Biochemist: The surface this nanobody covers is a patch of strands and adjoining loops on a Botryosphaeriaceae protein annotated for cell wall beta-glucan synthesis.

The target is: MYFPTTTLLTGLIASLAAVASAQSGNPITVPAAKQINPAGKPFDIKWEPTTDGKVSLTLWKGATTNLQNITNIAENIDNSGTYTWTPPKSLAKAADYAVKLDAADGSFQYSSQFEISEA

The starting nanobody is: DVQLVESGGGLVQAGGSLRVSCAASGRTIGLEPVGWFRQAPGKEREFVAAIMRNFGRTYYADSVKGRFTISRDSAKNTVYLQMNSLKPEDTAVYYCAALDPRRWGNVNEKDSYDYWGQGTQVTVSS

Here is the predicted structure of the unmutated complex.
């Protein structure tokens, strides 16, 4: 019988790595869910790099079934895992913002929704 | 609850042009991205092009760059694929596809898409 312990171990490791890689596509860790960021005050957007090539960051707002693209944050930056952003003071104050990361290979990732508050 | 209907396929001579359309109906607000895939007989369905609403971002397969242009008419809920300088190897059934917003995905991968049209045949004769 050729289905011994080796297949089980390989299957487990490959399954975990594949799920993490497919779901993690540069996962954004900051802003965290419901994090409050005052307009006009800089904060670091953070993610865990997993792809080659440049990335782009954009700001979105709204219900998760109907997010609206609000503005660029950064286009074609190094995939370093961090970017310091100052939300414009003109942004509407709301708690349904999300950052989207787009990678050169066509993958994309959204942050959890967060708040932009008054300065 | 989302329906995608392709149209505009047909027979065209090599070097010619053709525009295919993807009309969306039902719950269409928030659909992103919209992509075009194609499938030739005996081959896997392959990525052609995709368009997103974030500042007109588009993606193309290398085999079609410079010849194909994807565009969107938001008022009509319609996405177009303008195919110029057609070659016999462009012969395929062309499918449009869309996905609900989600936390992550890849516009180049057919498995990222939730909704598919029935396809429209494009045949390029030599």
């Amino acid at each position: 019988m050729y289905f011994p312990t080796t297949t089980l171990l390989t299957g487990l490791i490959a399954s975990l790595a594949a799920v993490a890689s497919a779901q993690s596509g540069n996962p954004i860790t900051v802003p965290a869910a419901k994090q409050i960021n005052p307009a006009g005050k800089p904060f670091d957007i953070k993610w865990e790099p997993t792809t080659d090539g440049k990335v782009s960051l954009t700001l979105w707002k709204g219900a998760t079934t109907n997010l609206q693209n609000i503005t660029n944050i950064a286009e074609n930056i190094d995939n370093s895992g961090t970017y310091t952003w100052t939300p414009p003071k003109s942004l509407a104050k709301a708690a349904d913002y999300a950052v989207k990361l787009d990678a050169a290979d066509g993958s994309f990732q959204y942050s959890s929704q967060f708040e932009i508050s008054e300065a | 609850d989302v329906q995608l209907v392709e149209s505009g396929g047909g027979l065209v001579q090599a070097g010619g042009s053709l525009r295919v359309s993807c009309a969306a109906s039902g719950r269409t607000i928030g659909l992103e991205p919209v992509g075009w895939f194609r499938q030739a007989p005996g081959k896997e369905r392959e990525f052609v092009a995709a368009i997103m609403r974030n500042f007109g971002r588009t993606y193309y397969a290398d085999s079609v760059k410079g010849r194909f242009t994807i565009s969107r008419d938001s008022a009509k809920n319609t996405v177009y694929l303008q195919m110029n300088s057609l070659k016999p190897e462009d012969t395929a059934v062309y499918y449009c596809a869309a996905l609900d917003p989600r936390r992550w995905g890849n516009v180049n991968e057919k498995d990222s898409y939730d909704y598919w049209g029935q396809g429209t045949q494009v045949t390029v004769s030599s």

Structural biologist: Every structure and every effect on binding here comes from computation rather than experiment. Numbering runs sequentially along each chain, not by an antibody scheme.

Biochemist: Binder G105, in CDR3, shares a backbone hydrogen bond with target F108. Say whether G105K raises binding.

Structural biologist: It doesn't; predicted binding falls sharply, and no reliable pose emerges. Backbones this close may leave little room for a side chain.

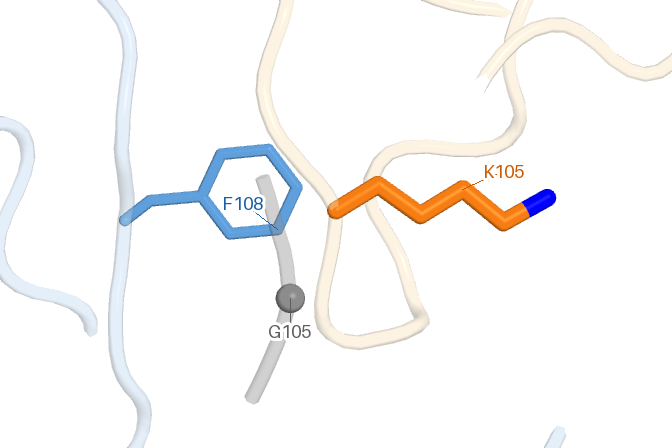
G105K is shown with target F108; close-ups color the old side chain gray, the new one orange and target residues blue. Here and below, any dashes link polar atoms that lie close in one sampled model; the text follows the consensus of the predictions, so the two can differ.

Biochemist: In CDR2, N54 hydrogen-bonds to target D102. Does N54L make a better or a worse binder?

Structural biologist: A far worse one, by prediction, with no dependable placement on the target. Leucine cannot make that hydrogen bond, and its shape may fit too poorly to compensate.

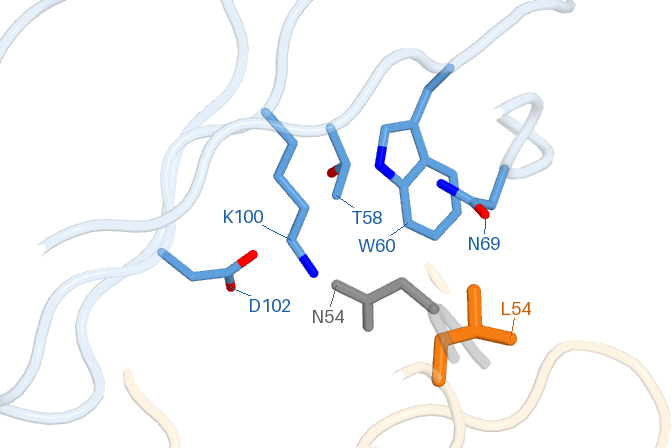
N54L is shown with target T58, W60, N69, K100 and D102.

Biochemist: G30, in CDR1, has no consistent target contact. Does G30Q weaken or strengthen the association?

Structural biologist: Neither, as modelled. The glutamine rests against target Q68 and hydrogen-bonds to it, while packing appears elsewhere against target F108 and W60. These additions bring no clear gain, so glycine stays.

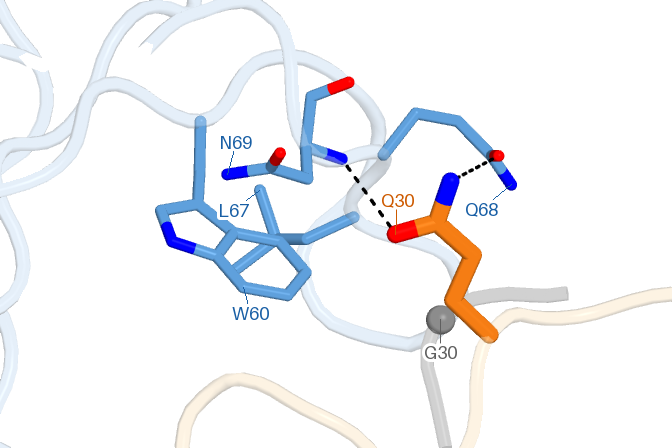
G30Q is shown near target Q68, with the old binder laid onto the new pose.

Biochemist: R102, in CDR3, only grazes target Y110. Suppose R102G is introduced. What happens?

Structural biologist: Predicted binding improves greatly, and this becomes the working design. The G102 backbone hydrogen-bonds to target Y110, and binder P33 and M52 settle against target F108. Removing a bulky side chain probably lets the loop seat closer.

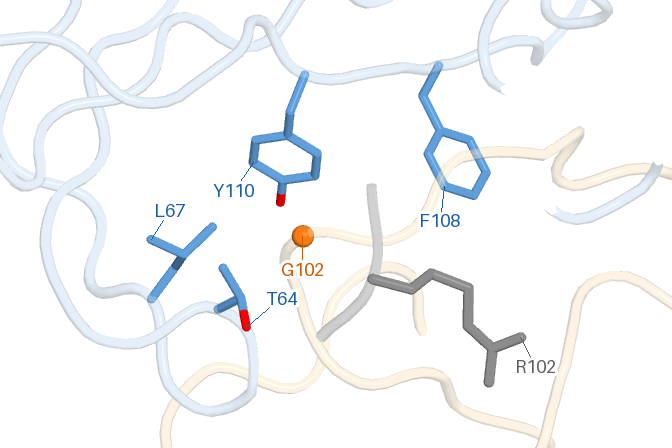
R102G is shown with target T64, L67, F108 and Y110.

Biochemist: Binder E32 now lies against target W60 and K100, forming a salt bridge with the lysine, though the target's negative D102 is close. Say whether E32L raises binding.

Structural biologist: No, computed binding drops steeply, and the pose becomes uncertain. Losing the salt bridge likely outweighs any relief from charge repulsion.

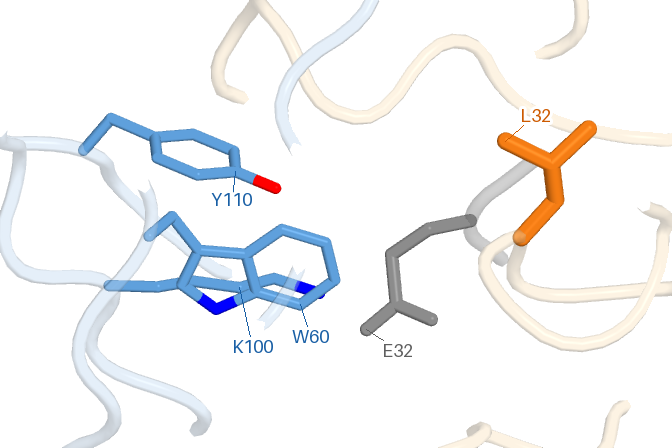
E32L is shown with target W60, K100 and Y110.

Biochemist: Does reversing that glutamate's charge with E32R make a better or a worse binder?

Structural biologist: A much worse one is predicted, again without a trustworthy pose. Arginine would presumably be repelled by target K100.

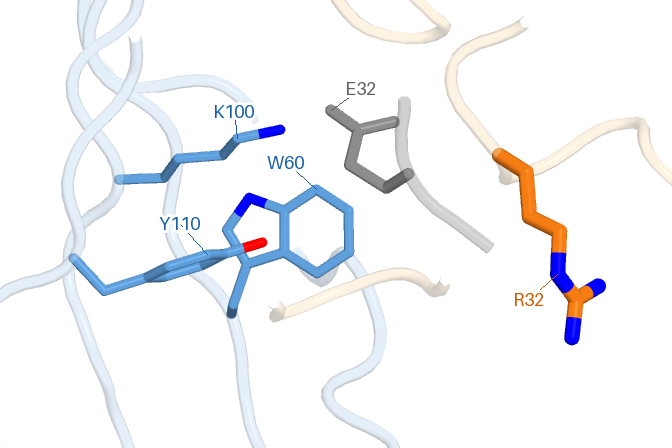
E32R is shown with target W60, K100 and Y110.

Biochemist: In the working design, N54 touches target T58 and hydrogen-bonds to target N69. Does N54V weaken or strengthen the association?

Structural biologist: It strengthens the modelled association and is carried forward. Valine nestles against target T58, W60 and N69. Binder P101 gains a backbone hydrogen bond with target L67 while leaving target N66, and binder F55 leaves target A74. Compact, branched valine may fit where leucine cannot, although leucine's result comes before R102G, so the comparison is imperfect.

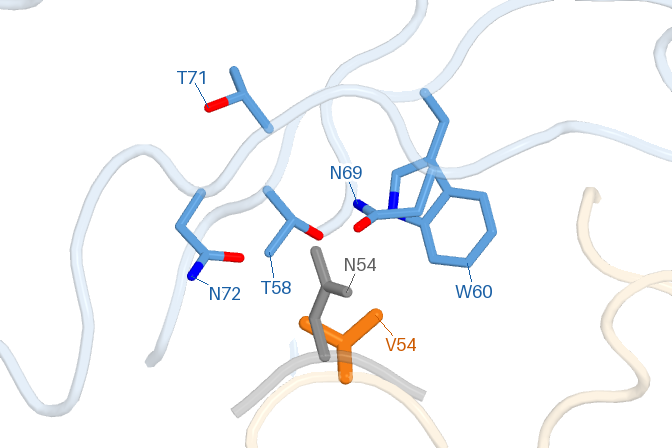
N54V is shown with target T58, W60 and N69.

Biochemist: Next door, F55 spreads over target S56, T58, N72 and E75. Suppose F55L is introduced?

Structural biologist: Binding is expected to improve, so leucine joins the working design. It touches only target T58, which binder V54 no longer contacts. Perhaps this polar patch accommodates a smaller group more easily than an aromatic ring, but the contacts alone don't explain the gain.

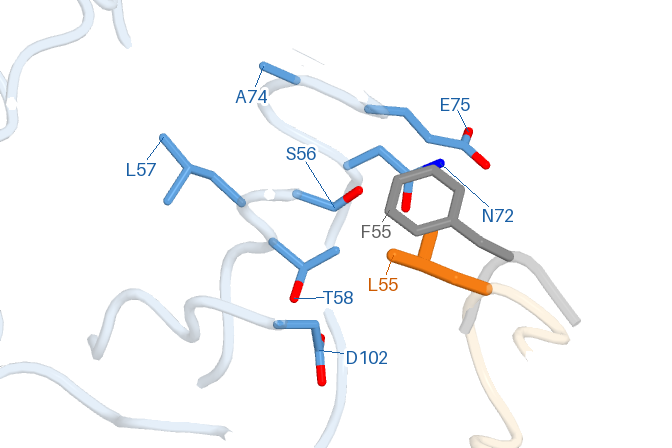
F55L is shown with target S56, T58, N72 and E75.

Biochemist: D114, in CDR3, makes no lasting target contact. Say whether D114N raises binding.

Structural biologist: It doesn't; predicted binding is flat. Asparagine finds no steady partner either, and aspartate stays.

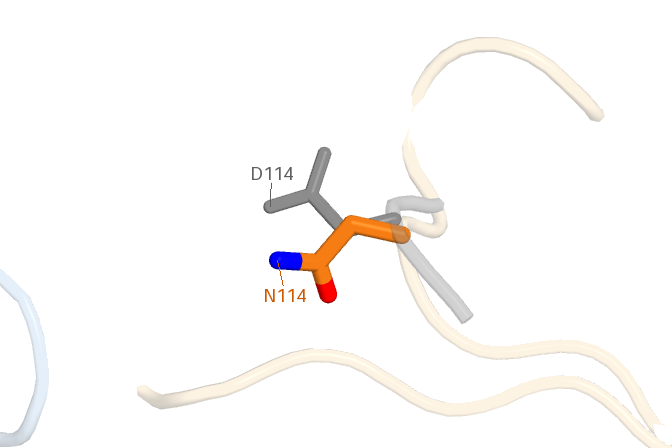
D114N is shown with no target residue near enough to draw.

Biochemist: The backbone of binder G102 bonds to target Y110. Does the reversion G102R make a better or a worse binder?

Structural biologist: A far worse one, as computed. Arginine leans on target T65, but the Y110 bond disappears, as does the bond between binder P101 and target L67. This supports the idea that bulk here unseats the loop.

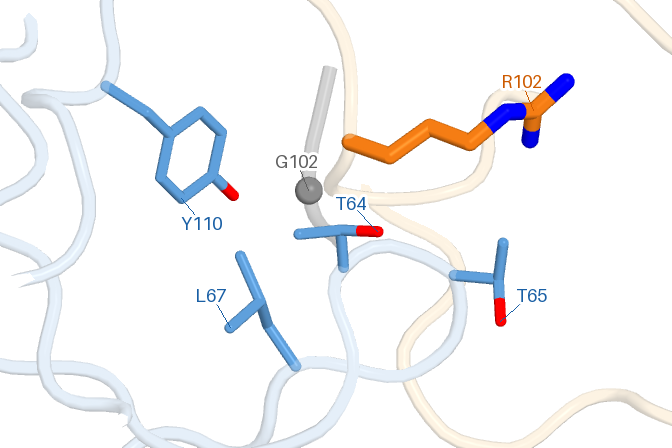
G102R is shown with target T64, T65, L67 and Y110.

Biochemist: P33, in CDR1, rests against target F108. Does P33S weaken or strengthen the association?

Structural biologist: It weakens it greatly in the prediction. Serine loses that contact, and binder P101 loses its bond to target L67, although binder E32 gains packing against target K100. Proline probably supplies both a nonpolar surface and a stiffer loop.

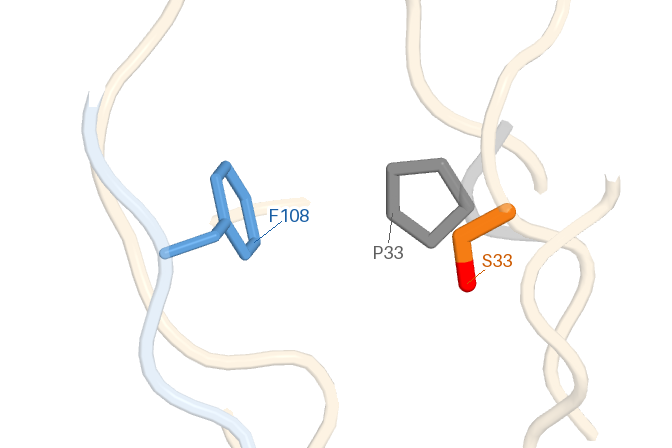
P33S is shown with target F108.

Biochemist: Suppose G105D replaces the glycine that pairs with target F108. What happens?

Structural biologist: Predicted binding weakens severely, even though the backbone hydrogen bond survives. The contacts offer no explanation; the loop may need a conformation that glycine adopts most easily.

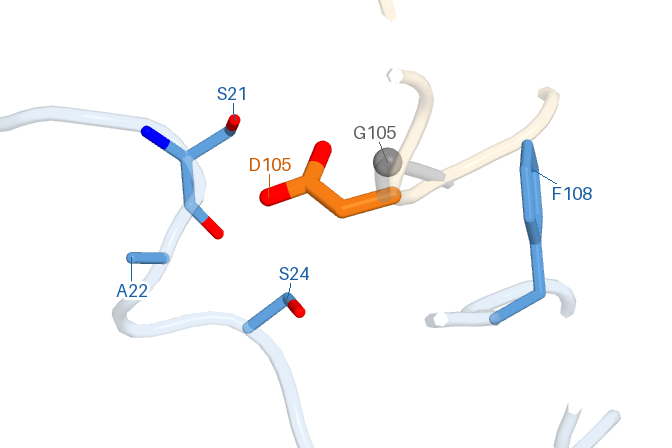
G105D is shown with target S21, A22, S24 and F108.

Biochemist: Y59, in CDR2, hydrogen-bonds to the backbone of target A103 and touches target D105 and G106. Say whether Y59F raises binding.

Structural biologist: No, modelled binding stays about level. Phenylalanine keeps only the contact with target G106, suggesting that the hydroxyl adds little overall. Tyrosine is retained.

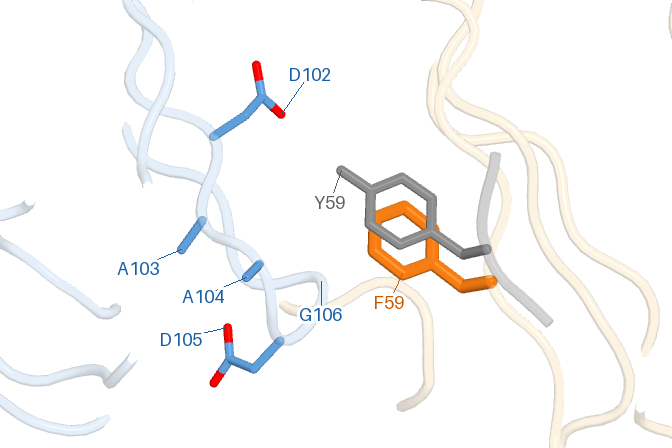
Y59F is shown with target A103, D105 and G106.

Biochemist: Binder E32 still meets target W60 and K100. Could you assess whether E32Y makes a better or a worse binder?

Structural biologist: Much worse, by prediction, with no convincing pose. Tyrosine cannot form the salt bridge and may be too large for the site.

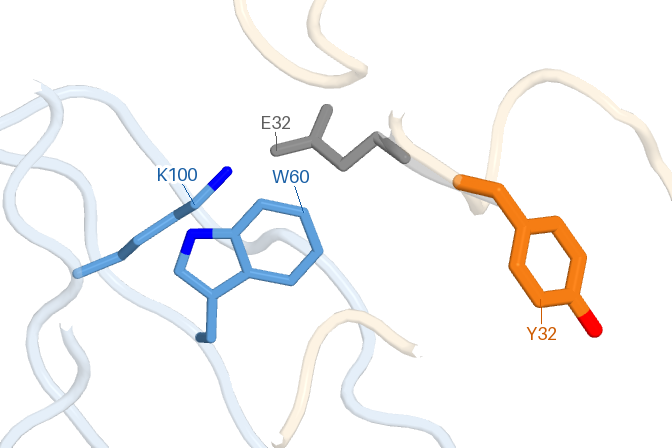
E32Y is shown with target W60 and K100, the variant laid onto the earlier design's pose.

Biochemist: R27, in CDR1, just brushes target T65 and N66. Does R27S weaken or strengthen the association?

Structural biologist: Neither, as computed. Serine gives up those glancing contacts, which apparently matter little. The working design keeps arginine.

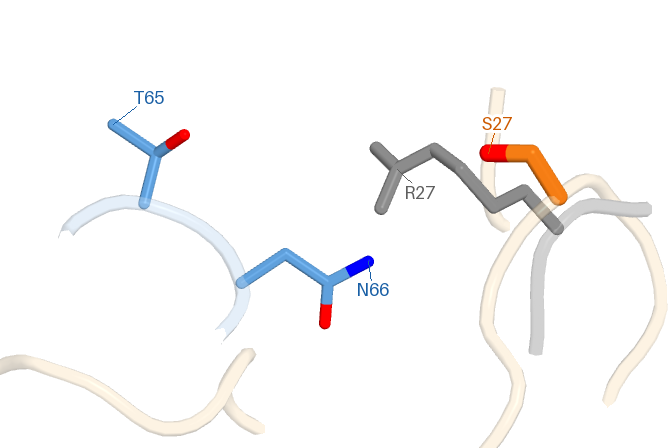
R27S is shown with target T65 and N66.

Biochemist: R103, in CDR3, has only light contact with target F108 and Y110. Suppose R103V is introduced?

Structural biologist: Binding is expected to weaken. Valine makes the same light contacts, so they don't account for it. Its branching near the backbone might disfavor the loop's shape.

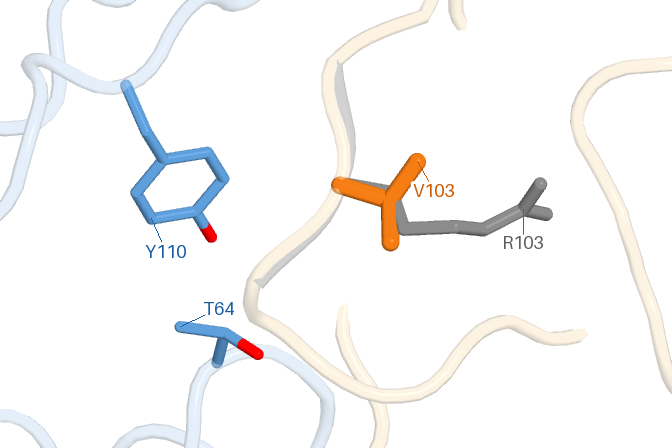
R103V is shown with target T64 and Y110.

Biochemist: E32D shortens the binder side chain facing target W60 and K100 but keeps its charge. Say whether it raises binding.

Structural biologist: It doesn't; predicted binding falls a long way. Aspartate keeps both the tryptophan contact and the salt bridge, yet binder P101 loses its bond to target L67, and binder W104 leaves target S24. Reaching the lysine with a shorter side chain may pull the binder out of position, so charge alone seems insufficient.

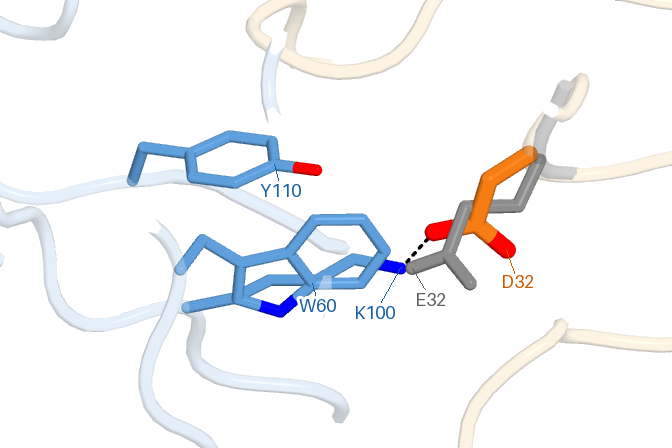
E32D is shown with target W60, K100 and Y110, the old binder laid onto the new pose.

Biochemist: Back at the glycine bonded to target F108, does the uncharged substitution G105Q make a better or a worse binder?

Structural biologist: A far worse one, as modelled. Glutamine keeps the backbone bond and lies against target F108, but binder L99 loses that residue, and binder N106 loses target G106. Since positive, negative and neutral replacements all fare badly, the likely problem is space or backbone geometry.

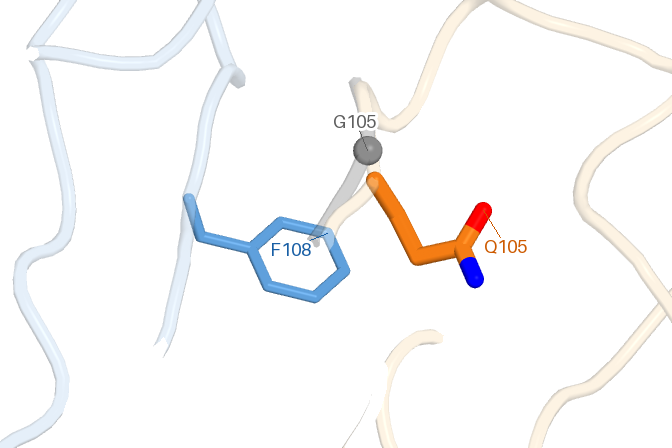
G105Q is shown with target F108.

Biochemist: Which design comes out best overall?

Structural biologist: The one carrying R102G+N54V+F55L. It is predicted to bind far better than the starting nanobody, and its interface is modelled with confidence.

Its sequence is: DVQLVESGGGLVQAGGSLRVSCAASGRTIGLEPVGWFRQAPGKEREFVAAIMRVLGRTYYADSVKGRFTISRDSAKNTVYLQMNSLKPEDTAVYYCAALDPGRWGNVNEKDSYDYWGQGTQVTVSS

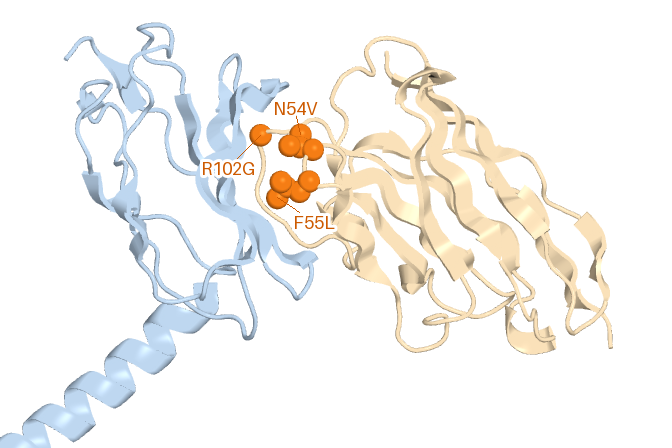
The final complex shows the target in pale blue and the binder in pale orange, with side chains that differ from the start as orange spheres.

Biochemist: So what does this target want from a binder?

Structural biologist: The predictions favor a CDR3 that binds through its backbone, with binder P101, G102, G105 and V107 hydrogen-bonding to target L67, Y110, F108 and G106, respectively. They favor glycine at binder positions 102 and 105, and arginine over valine at 103. Nonpolar binder residues P33, M52, L99 and V107 gather around target F108, and serine is a poor substitute for that proline.

Opposite target W60 and K100, they favor glutamate at binder position 32, apparently for both its charge and its reach; the nonpolar, aromatic, positive and shorter replacements all fare much worse. In CDR2, they favor modest aliphatic side chains, valine at 54 and leucine at 55, while giving reason to avoid leucine at 54. The substitutions at binder positions 27, 30, 59 and 114 change predicted binding little, even when a hydrogen bond is gained or lost.